The target is a PadR-family transcription regulator from Bacilli, with this sequence: MTQKLTEMLKGVLEGLVLEIISHQETYGYEITKSLNTLGFTEVVEGTVYTILLRLEKDQLVTITKKPSEKGPMRKFYRLNAAGQTALTDFWTRWTFLTTQMTTIKQQLEATDHD

The starting binder is an antibody Fv, numbered sequentially along each chain: VH: QVQLQESGPGLVKPSETLSLTCTVSGFSVRRAYLHWVRQAPGKGLEWLGVIYRNGITDYNTPFTSRLTISVDTSKNQFSLKLSSVTAADTAVYYCAREVNLVLQHWGQGTLVTVSS VL: EIVLTQSPDFQSVTPKEKVTITCRASQSIYNMLHWYQQKPDQSPKLLIKHAFQLESGIPSRFSGSGSGTDFTLTINSLEAEDAATYYCQQSHKTPYTFGQGTKLEIK

Here is the predicted structure of the unmutated complex.
Amino acid sequence: MTQKLTEMLKGVLEGLVLEIISHQETYGYEITKSLNTLGFTEVVEGTVYTILLRLEKDQLVTITKKPSEKGPMRKFYRLNAAGQTALTDFWTRWTFLTTQMTTIKQQLEATDHD
Amino acid sequence: QVQLQESGPGLVKPSETLSLTCTVSGFSVRRAYLHWVRQAPGKGLEWLGVIYRNGITDYNTPFTSRLTISVDTSKNQFSLKLSSVTAADTAVYYCAREVNLVLQHWGQGTLVTVSS
Amino acid sequence: EIVLTQSPDFQSVTPKEKVTITCRASQSIYNMLHWYQQKPDQSPKLLIKHAFQLESGIPSRFSGSGSGTDFTLTINSLEAEDAATYYCQQSHKTPYTFGQGTKLEIK
Repeated sequence: MTQKLTEMLKGVLEGLVLEIISHQETYGYEITKSLNTLGFTEVVEGTVYTILLRLEKDQLVTITKKPSEKGPMRKFYRLNAAGQTALTDFWTRWTFLTTQMTTIKQQLEATDHD
Repeated sequence: QVQLQESGPGLVKPSETLSLTCTVSGFSVRRAYLHWVRQAPGKGLEWLGVIYRNGITDYNTPFTSRLTISVDTSKNQFSLKLSSVTAADTAVYYCAREVNLVLQHWGQGTLVTVSS
Repeated sequence: EIVLTQSPDFQSVTPKEKVTITCRASQSIYNMLHWYQQKPDQSPKLLIKHAFQLESGIPSRFSGSGSGTDFTLTINSLEAEDAATYYCQQSHKTPYTFGQGTKLEIK
């Protein structure tokens, strides 16, 4: 991942993590795997855990700790009502941003023609 | 191909519970954001609430104590219950599916009359 | 709660003329403003999504513009079939809200 793509992703990864959690209860490893499978191959677990800590601090998720046969207790994440609101707000901002970026590019290309 | 259809009693007595079902095809209720909207005769559209795919609901403020929206994934249906109805709840009730923050698909609506 | 105020409430119009309907939001809703057409005894029909994007199957005489708080629906050459009530609706925040409606009739 180039540094320029990384800068663009800083505002986006939290929204993508919220989206993944909204589909079913899940945990950091599986979230990372989902992102990697969807093409974000340089996103590492450490980045996802940083996001999850922020979601927990901001009270956007409900956490359930579950035992593991061969490892430590594992945190499972589920959206609460505030998390759903944050997810909806993310997609609102993303939809506006992407629509306006396309519109500006098309309009400026037209006005640059003489 | 995407279809929503409201069903339920057309007449409900005051103080009782209005209960409607929306039957859908062409998509799964489990993956959808599903809304109810109503329209009193001769009046404008009023949003009642939504249920999200994770089961979280958000209801319009006047209805928070009376409204329940729920999903039955096995029947591919979602439902509306409005308790303690009065004549003011007489309206055409629509179910709708949200796609990309837009109420994209609507049922045809069903009139519910609240009368003795 | 975000209030949407439409103007006018009612308009009697001549076929082939241009019609403009406005919708003003009480706070910025970015481009999360959608337009619906409703004919008597029918459900609302989506015309324009995200302020300006024409829905598939809607005639090109319909267009939308605006962002932030001020939005416009335009019908460039009115047809008789366009007699209906038009609503704007915002999806920026719940509760989702609708404008009060604009009824268009044919002279």

The site is mostly helical. Heavy-chain Arg53 meets target Glu19, Ser22 and His23, while heavy-chain Tyr33, Tyr52 and Asn54 gather around target Gln84. Further along, heavy-chain Leu101 rests on target Trp91 and Thr92, and the light chain covers a helical face formed by target Thr92, Thr95, Phe96 and Thr99. All structures and outcomes here are computed predictions, with no experiment to confirm them.

If the heavy-chain swap R53K were made, binding would probably be severely compromised. The arginine forms a salt bridge with target Glu19, hydrogen-bonds to Ser22 and lies against His23, whereas the mutant cannot be placed reliably on the target. Lysine keeps the charge, which suggests that the reach or the broad guanidinium group of arginine also matters.

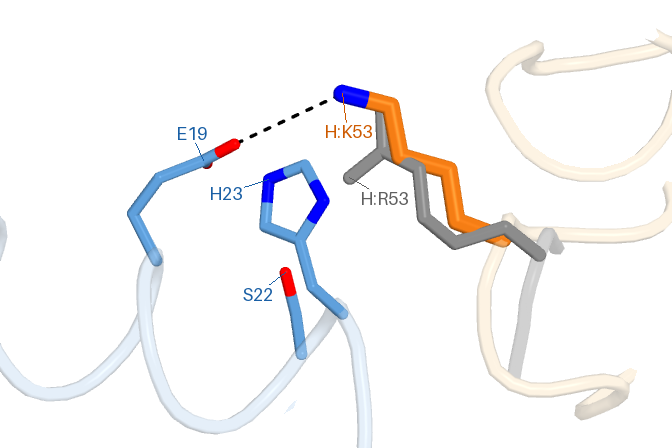
Heavy-chain R53K beside target Glu19, Ser22 and His23, with the old side chain gray, the new one orange and the target residues blue. These views use one predicted model apiece and draw its polar contacts as dashes; a bond that most other predictions lack is treated as absent in the text.

Consider heavy-chain N54Q and D58M with light-chain M32I. Together they are predicted to help binding. Heavy-chain Gln54 gives up the asparagine's hydrogen bond to target Gln84, reaching instead to Gln24 and making a backbone hydrogen bond with Arg78. Heavy-chain Met58 settles on target Ala81 and Gln84, where aspartate has no steady partner, and light-chain Ile32 keeps the methionine's contacts with target Thr92 and Thr95. Heavy-chain Arg53 also gains a hydrogen bond to target His23. No single swap can be credited, and all three are carried forward.

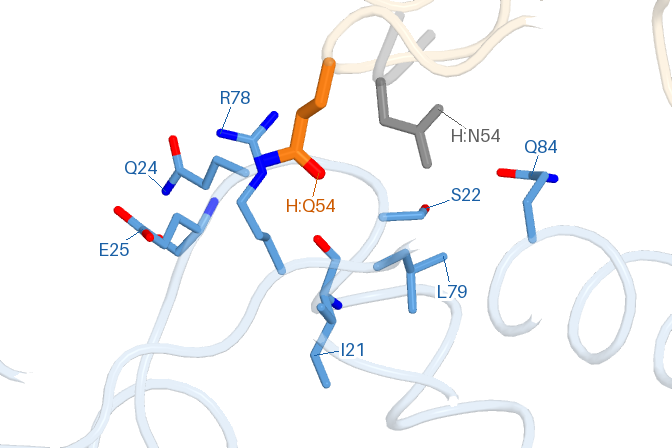
Heavy-chain N54Q among target residues including Gln24, Arg78 and Gln84.

Per the model, light-chain H92S probably enhances recognition of the target. Histidine leans on target Thr92, while serine engages it through a backbone hydrogen bond, perhaps because a smaller side chain allows a closer approach. This mutant becomes the best design so far.

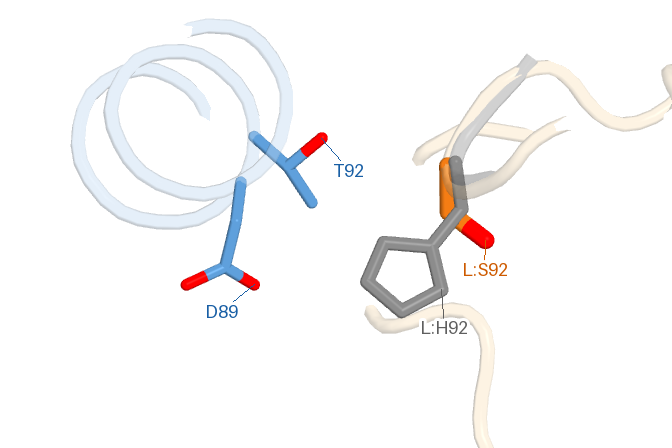
Light-chain H92S beside target Asp89 and Thr92.

If heavy-chain Q54N and M58D were made along with light-chain F52S, binding would probably be weakened. The restored asparagine returns to target Gln84 and leaves Gln24 and Arg78, the aspartate loses the methionine's packing, and the serine lets go of target Thr99. The bond from heavy-chain Arg53 to target His23 also disappears. This fits a useful role for the longer heavy-chain residues, though the light-chain swap may share the blame.

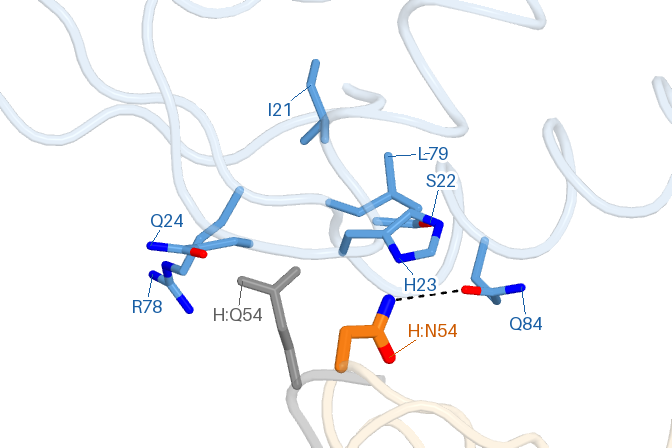
Heavy-chain Q54N with target residues including Gln24, Arg78 and Gln84.

Take heavy-chain R53S. It is predicted to hurt binding badly. Serine abandons target Glu19, Ser22 and His23 and, with the antibody shifted, hydrogen-bonds to target Glu25 and Lys66. Heavy-chain Tyr33 and Gln54 lose their bonds to target Gln84 and Arg78, so the arginine appears to hold its neighbors in register.

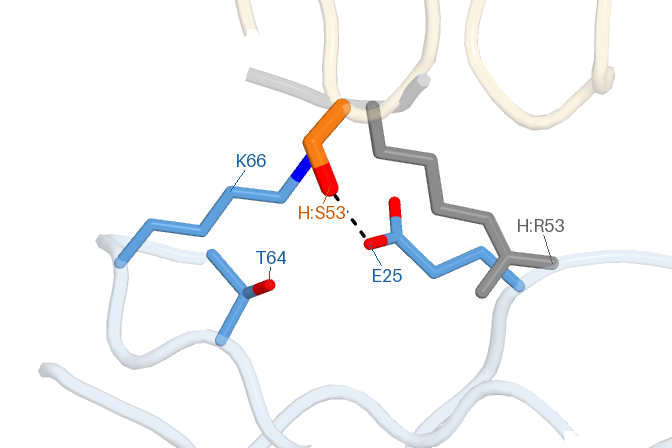
Heavy-chain R53S near target Glu25, Thr64 and Lys66, with the old binder laid onto the new pose.

Per the model, heavy-chain Y52M probably impairs recognition greatly. Both side chains lie against target Gln84, so the contacts do not explain the loss. A flat, rigid ring may support the glutamine in a way that flexible methionine cannot.

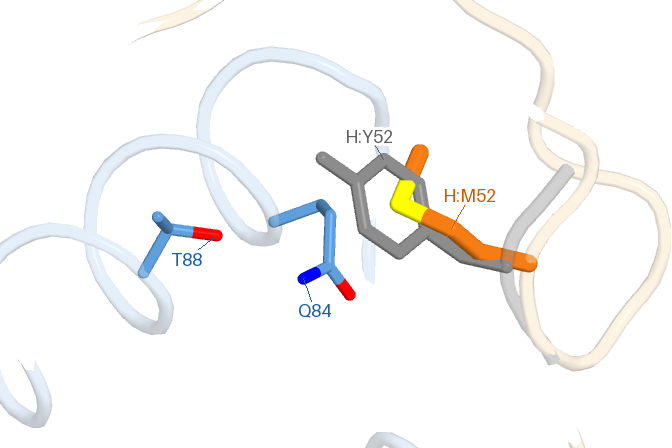
Heavy-chain Y52M beside target Gln84 and Thr88.

If heavy-chain Q54H and light-chain N31T were made, binding would probably be compromised. Histidine only grazes target Gln24 and Arg78, without the glutamine's backbone hydrogen bond, and heavy-chain Arg53 stops packing against target Ser22. Light-chain Thr31 still meets target Phe96. The contacts point toward a poor fit for the histidine ring, but the swaps are not separated.

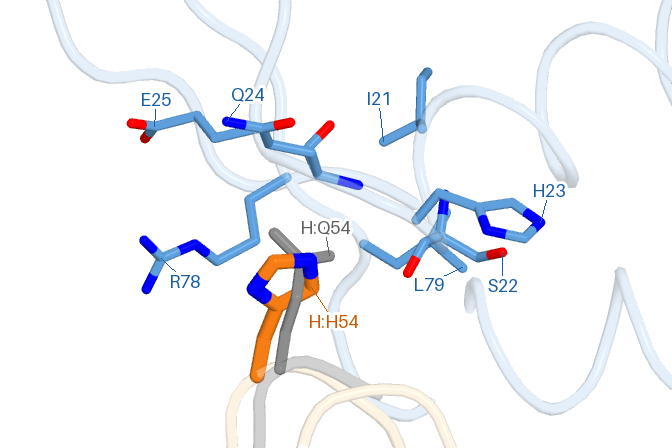
Heavy-chain Q54H among target residues including Ser22, Gln24 and Arg78.

Consider light-chain S92N. It leaves predicted binding about the same. Asparagine merely brushes target Thr88, Asp89 and Thr92, the backbone hydrogen bond is gone, and light-chain Tyr30 slips off target Thr92. These contacts seem dispensable, but with nothing gained, serine stays.

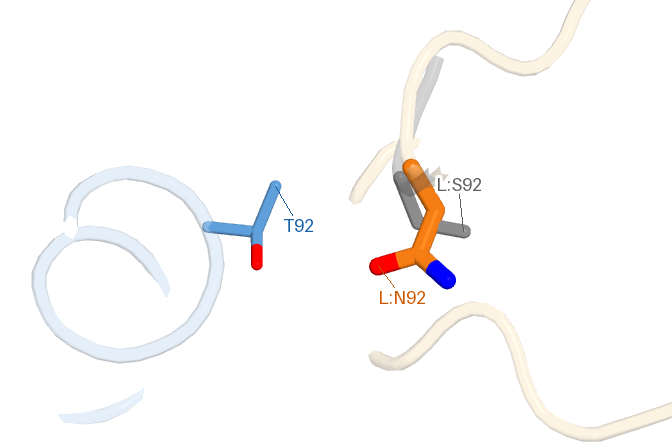
Light-chain S92N beside target Thr92.

Per the model, heavy-chain Y52W with light-chain F52W and S92T probably impairs recognition severely. The original residues touch target Gln84, Thr99 and Thr92, respectively, but the mutant has no dependable placement to compare. Either bulky tryptophan could crowd the interface, although the cause remains unresolved.

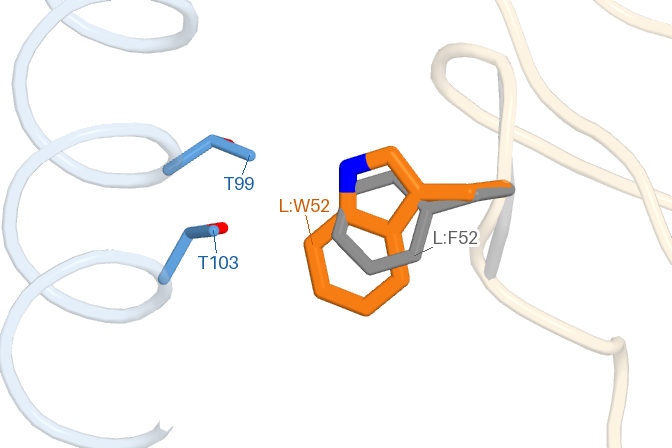
Light-chain F52W near target Thr99 and Thr103, with the mutant laid onto the earlier design's pose.

If heavy-chain R31H were made, binding would probably be little changed. A hydrogen bond to target His23 gives way to packing against the same residue. Either kind of contact seems to serve, and the best design so far keeps its arginine.

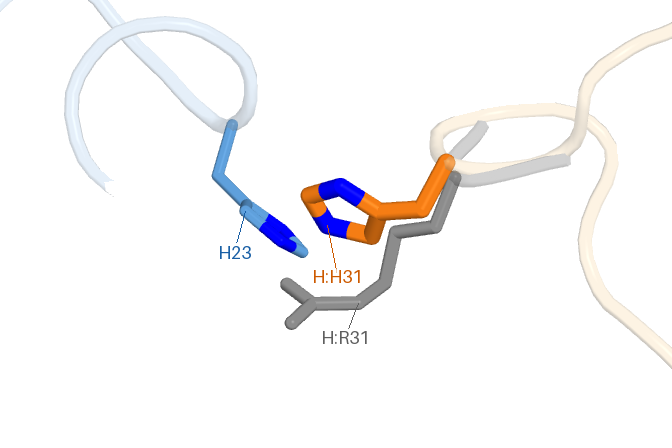
Heavy-chain R31H beside target His23.

Take heavy-chain R53H with light-chain Y30V. The pair does great harm to predicted binding, and no convincing complex emerges. Histidine is shorter than arginine and mostly uncharged, making it an unlikely partner for target Glu19. Valine offers less surface than the tyrosine that covers target Thr92 and Phe96. Both could contribute, though the other swaps at heavy-chain 53 make histidine the likelier suspect.

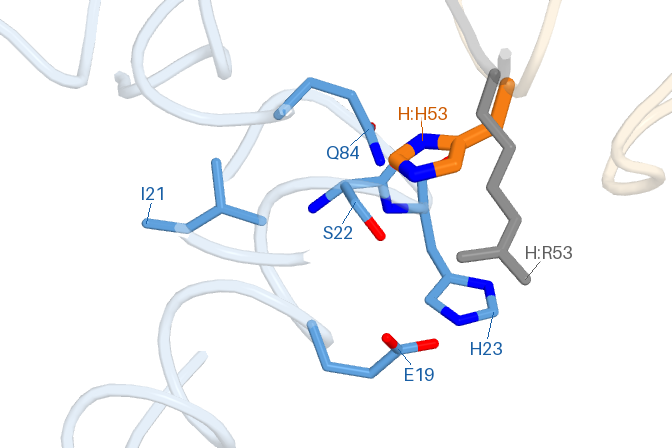
Heavy-chain R53H near target residues including Glu19, Ser22 and His23, with the mutant laid onto the earlier design's pose.

Per the model, light-chain I32N with light-chain S92N probably impairs recognition. Isoleucine spans target Thr92 and Thr95, whereas its replacement keeps only Thr92. The contacts lost with light-chain S92N alone are lost again, but that swap is roughly neutral by itself, which implicates I32N. A nonpolar side chain plausibly suits the threonine methyl groups better than an amide does.

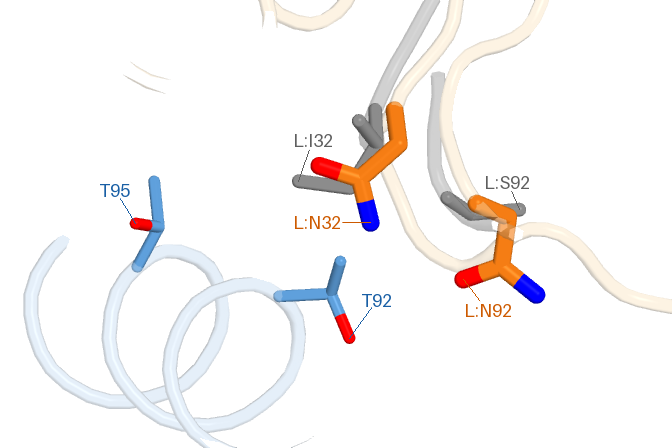
Light-chain I32N and S92N beside target Thr92 and Thr95.

If heavy-chain Y52N were made, binding would probably be far weaker. The ring that rests against target Gln84 is removed, and the model finds no trustworthy arrangement for the mutant. With methionine also faring badly, neither a small polar group nor a flexible nonpolar one appears to replace tyrosine.

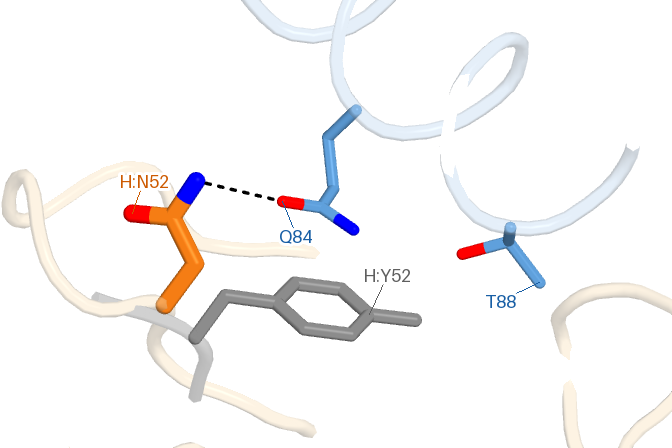
Heavy-chain Y52N beside target Gln84 and Thr88.

Consider the heavy-chain swaps R31G, Y33N and I56L. Together they are expected to hurt binding. Glycine loses the hydrogen bond to target His23, asparagine loses the one to target Gln84, and leucine keeps target Asn80, Ala81 and Gln84 but misses Leu79. Heavy-chain Gln54 picks up target His23, yet heavy-chain Arg53 loses its hydrogen bonds to target Ser22 and His23. The damage is spread out and cannot be assigned to one swap.

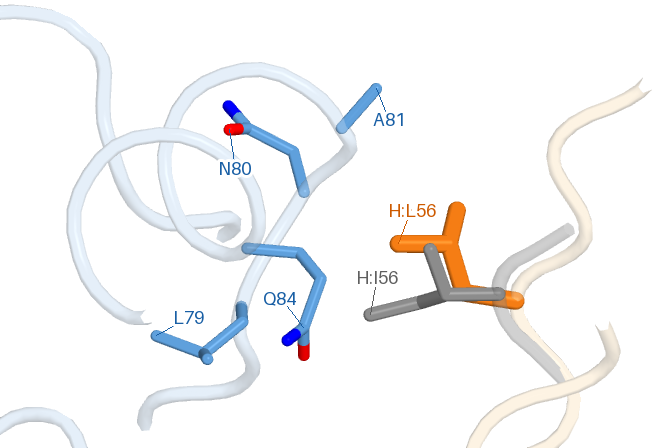
Heavy-chain I56L beside target Leu79, Asn80, Ala81 and Gln84.

Per the model, the light-chain swaps F52I and S91N probably enhance recognition. Their local contacts do not say why. Isoleucine only skims target Thr99, where phenylalanine packs, and asparagine has no steady partner in place of the serine's glancing touch on target Thr92. Light-chain Ser92 also loses its backbone hydrogen bond. An indirect change in how the loops sit is possible. Both swaps enter the best design so far.

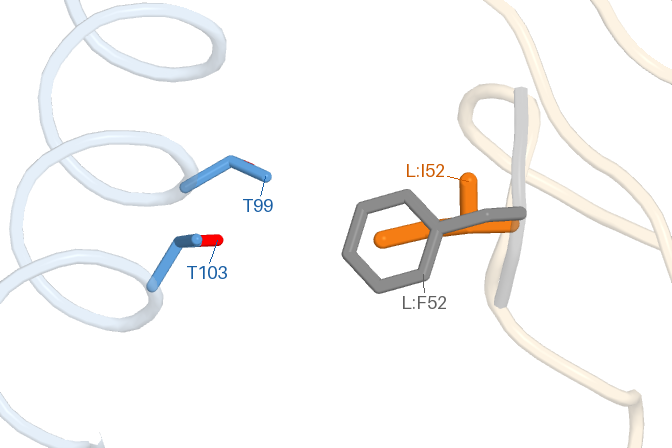
Light-chain F52I beside target Thr99 and Thr103.

If heavy-chain R53K and Q54D were made with light-chain N31T, binding would probably be greatly compromised. Lysine keeps the salt bridge to target Glu19 but drops the hydrogen bonds to Ser22 and His23. Heavy-chain Gln54 now bonds to the backbone of target Ile21 and Ser22, a role that aspartate, shorter and lacking a side-chain donor, cannot fill. Threonine keeps target Phe96 but loses the asparagine's hydrogen bond to Thr99. The combined loss of polar contacts is a likely cause.

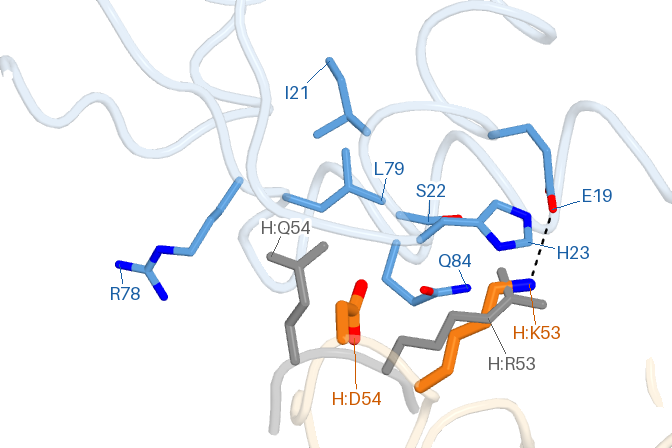
Heavy-chain Q54D and R53K among target residues including Glu19, Ile21, Ser22 and His23.

Take light-chain Y30F. It makes little difference to predicted binding. The ring still covers target Thr92 and Phe96, and contact with target Arg93 lapses while light-chain Ile52 settles onto target Thr99. The hydroxyl seems to add little, and tyrosine is retained.

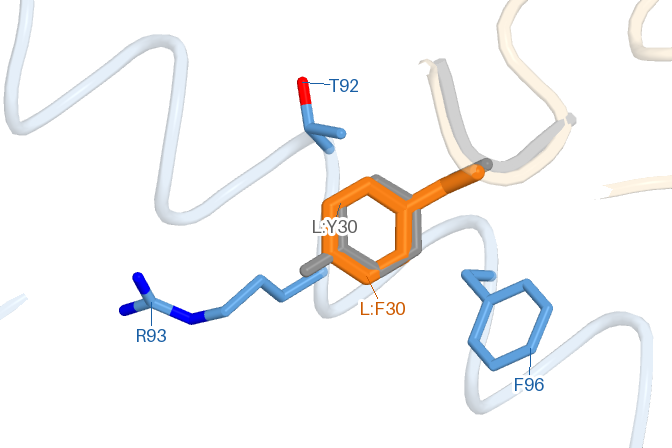
Light-chain Y30F beside target Thr92, Arg93 and Phe96.

Per the model, heavy-chain R53K, now made alone in the best design so far, probably impairs recognition. Lysine preserves the salt bridge to target Glu19, the packing on Ser22 and His23 and the hydrogen bond to His23, but not the bond to Ser22. Charge alone again seems insufficient, and arginine stays. The loss is milder than when heavy-chain Q54D and light-chain N31T accompany this swap, implying that one or both carry a cost of their own.

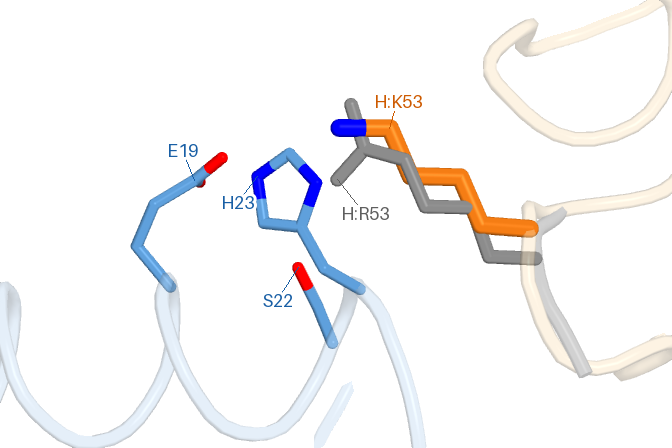
Heavy-chain R53K beside target Glu19, Ser22 and His23.

The best design overall carries heavy-chain N54Q and D58M with light-chain M32I, F52I, S91N and H92S. It is predicted to bind far better than the starting antibody, although confidence in its modelled interface is only moderate.

Its sequence is: VH: QVQLQESGPGLVKPSETLSLTCTVSGFSVRRAYLHWVRQAPGKGLEWLGVIYRQGITMYNTPFTSRLTISVDTSKNQFSLKLSSVTAADTAVYYCAREVNLVLQHWGQGTLVTVSS VL: EIVLTQSPDFQSVTPKEKVTITCRASQSIYNILHWYQQKPDQSPKLLIKHAIQLESGIPSRFSGSGSGTDFTLTINSLEAEDAATYYCQQNSKTPYTFGQGTKLEIK

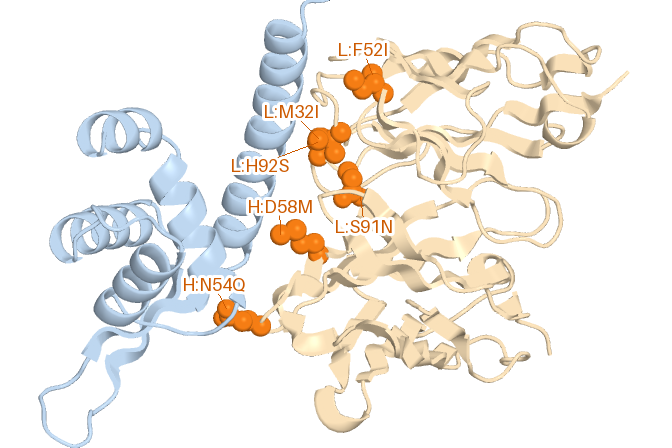
The whole final complex, with the target pale blue, the binder pale orange and the side chains that differ from the start as orange spheres.

The predictions favor a binder anchored by its second heavy-chain loop. Heavy-chain position 53 calls for arginine, which pairs with target Glu19 while hydrogen-bonding to Ser22 and His23, and heavy-chain position 52 calls for tyrosine against target Gln84. Evidence from grouped swaps also supports heavy-chain Gln54 reaching the target backbone, heavy-chain Tyr33 bonding to target Gln84, and nonpolar heavy-chain Ile56 and Met58 around target Ala81.

On the helical face from target Thr92 to Thr99, the favored light chain has an aromatic ring at position 30, asparagine at 31 and a nonpolar side chain at 32, with the clearest evidence at 32. Light-chain Ile52 and Asn91 are favored as a pair, and light-chain 92 does better with serine or asparagine than with histidine. Heavy-chain 31 accepts arginine or histidine. The changes to avoid, by these predictions, are replacing heavy-chain Arg53 even with lysine, giving up heavy-chain Tyr52, shortening heavy-chain Gln54, and putting a polar amide at light-chain 32 against the target's threonines.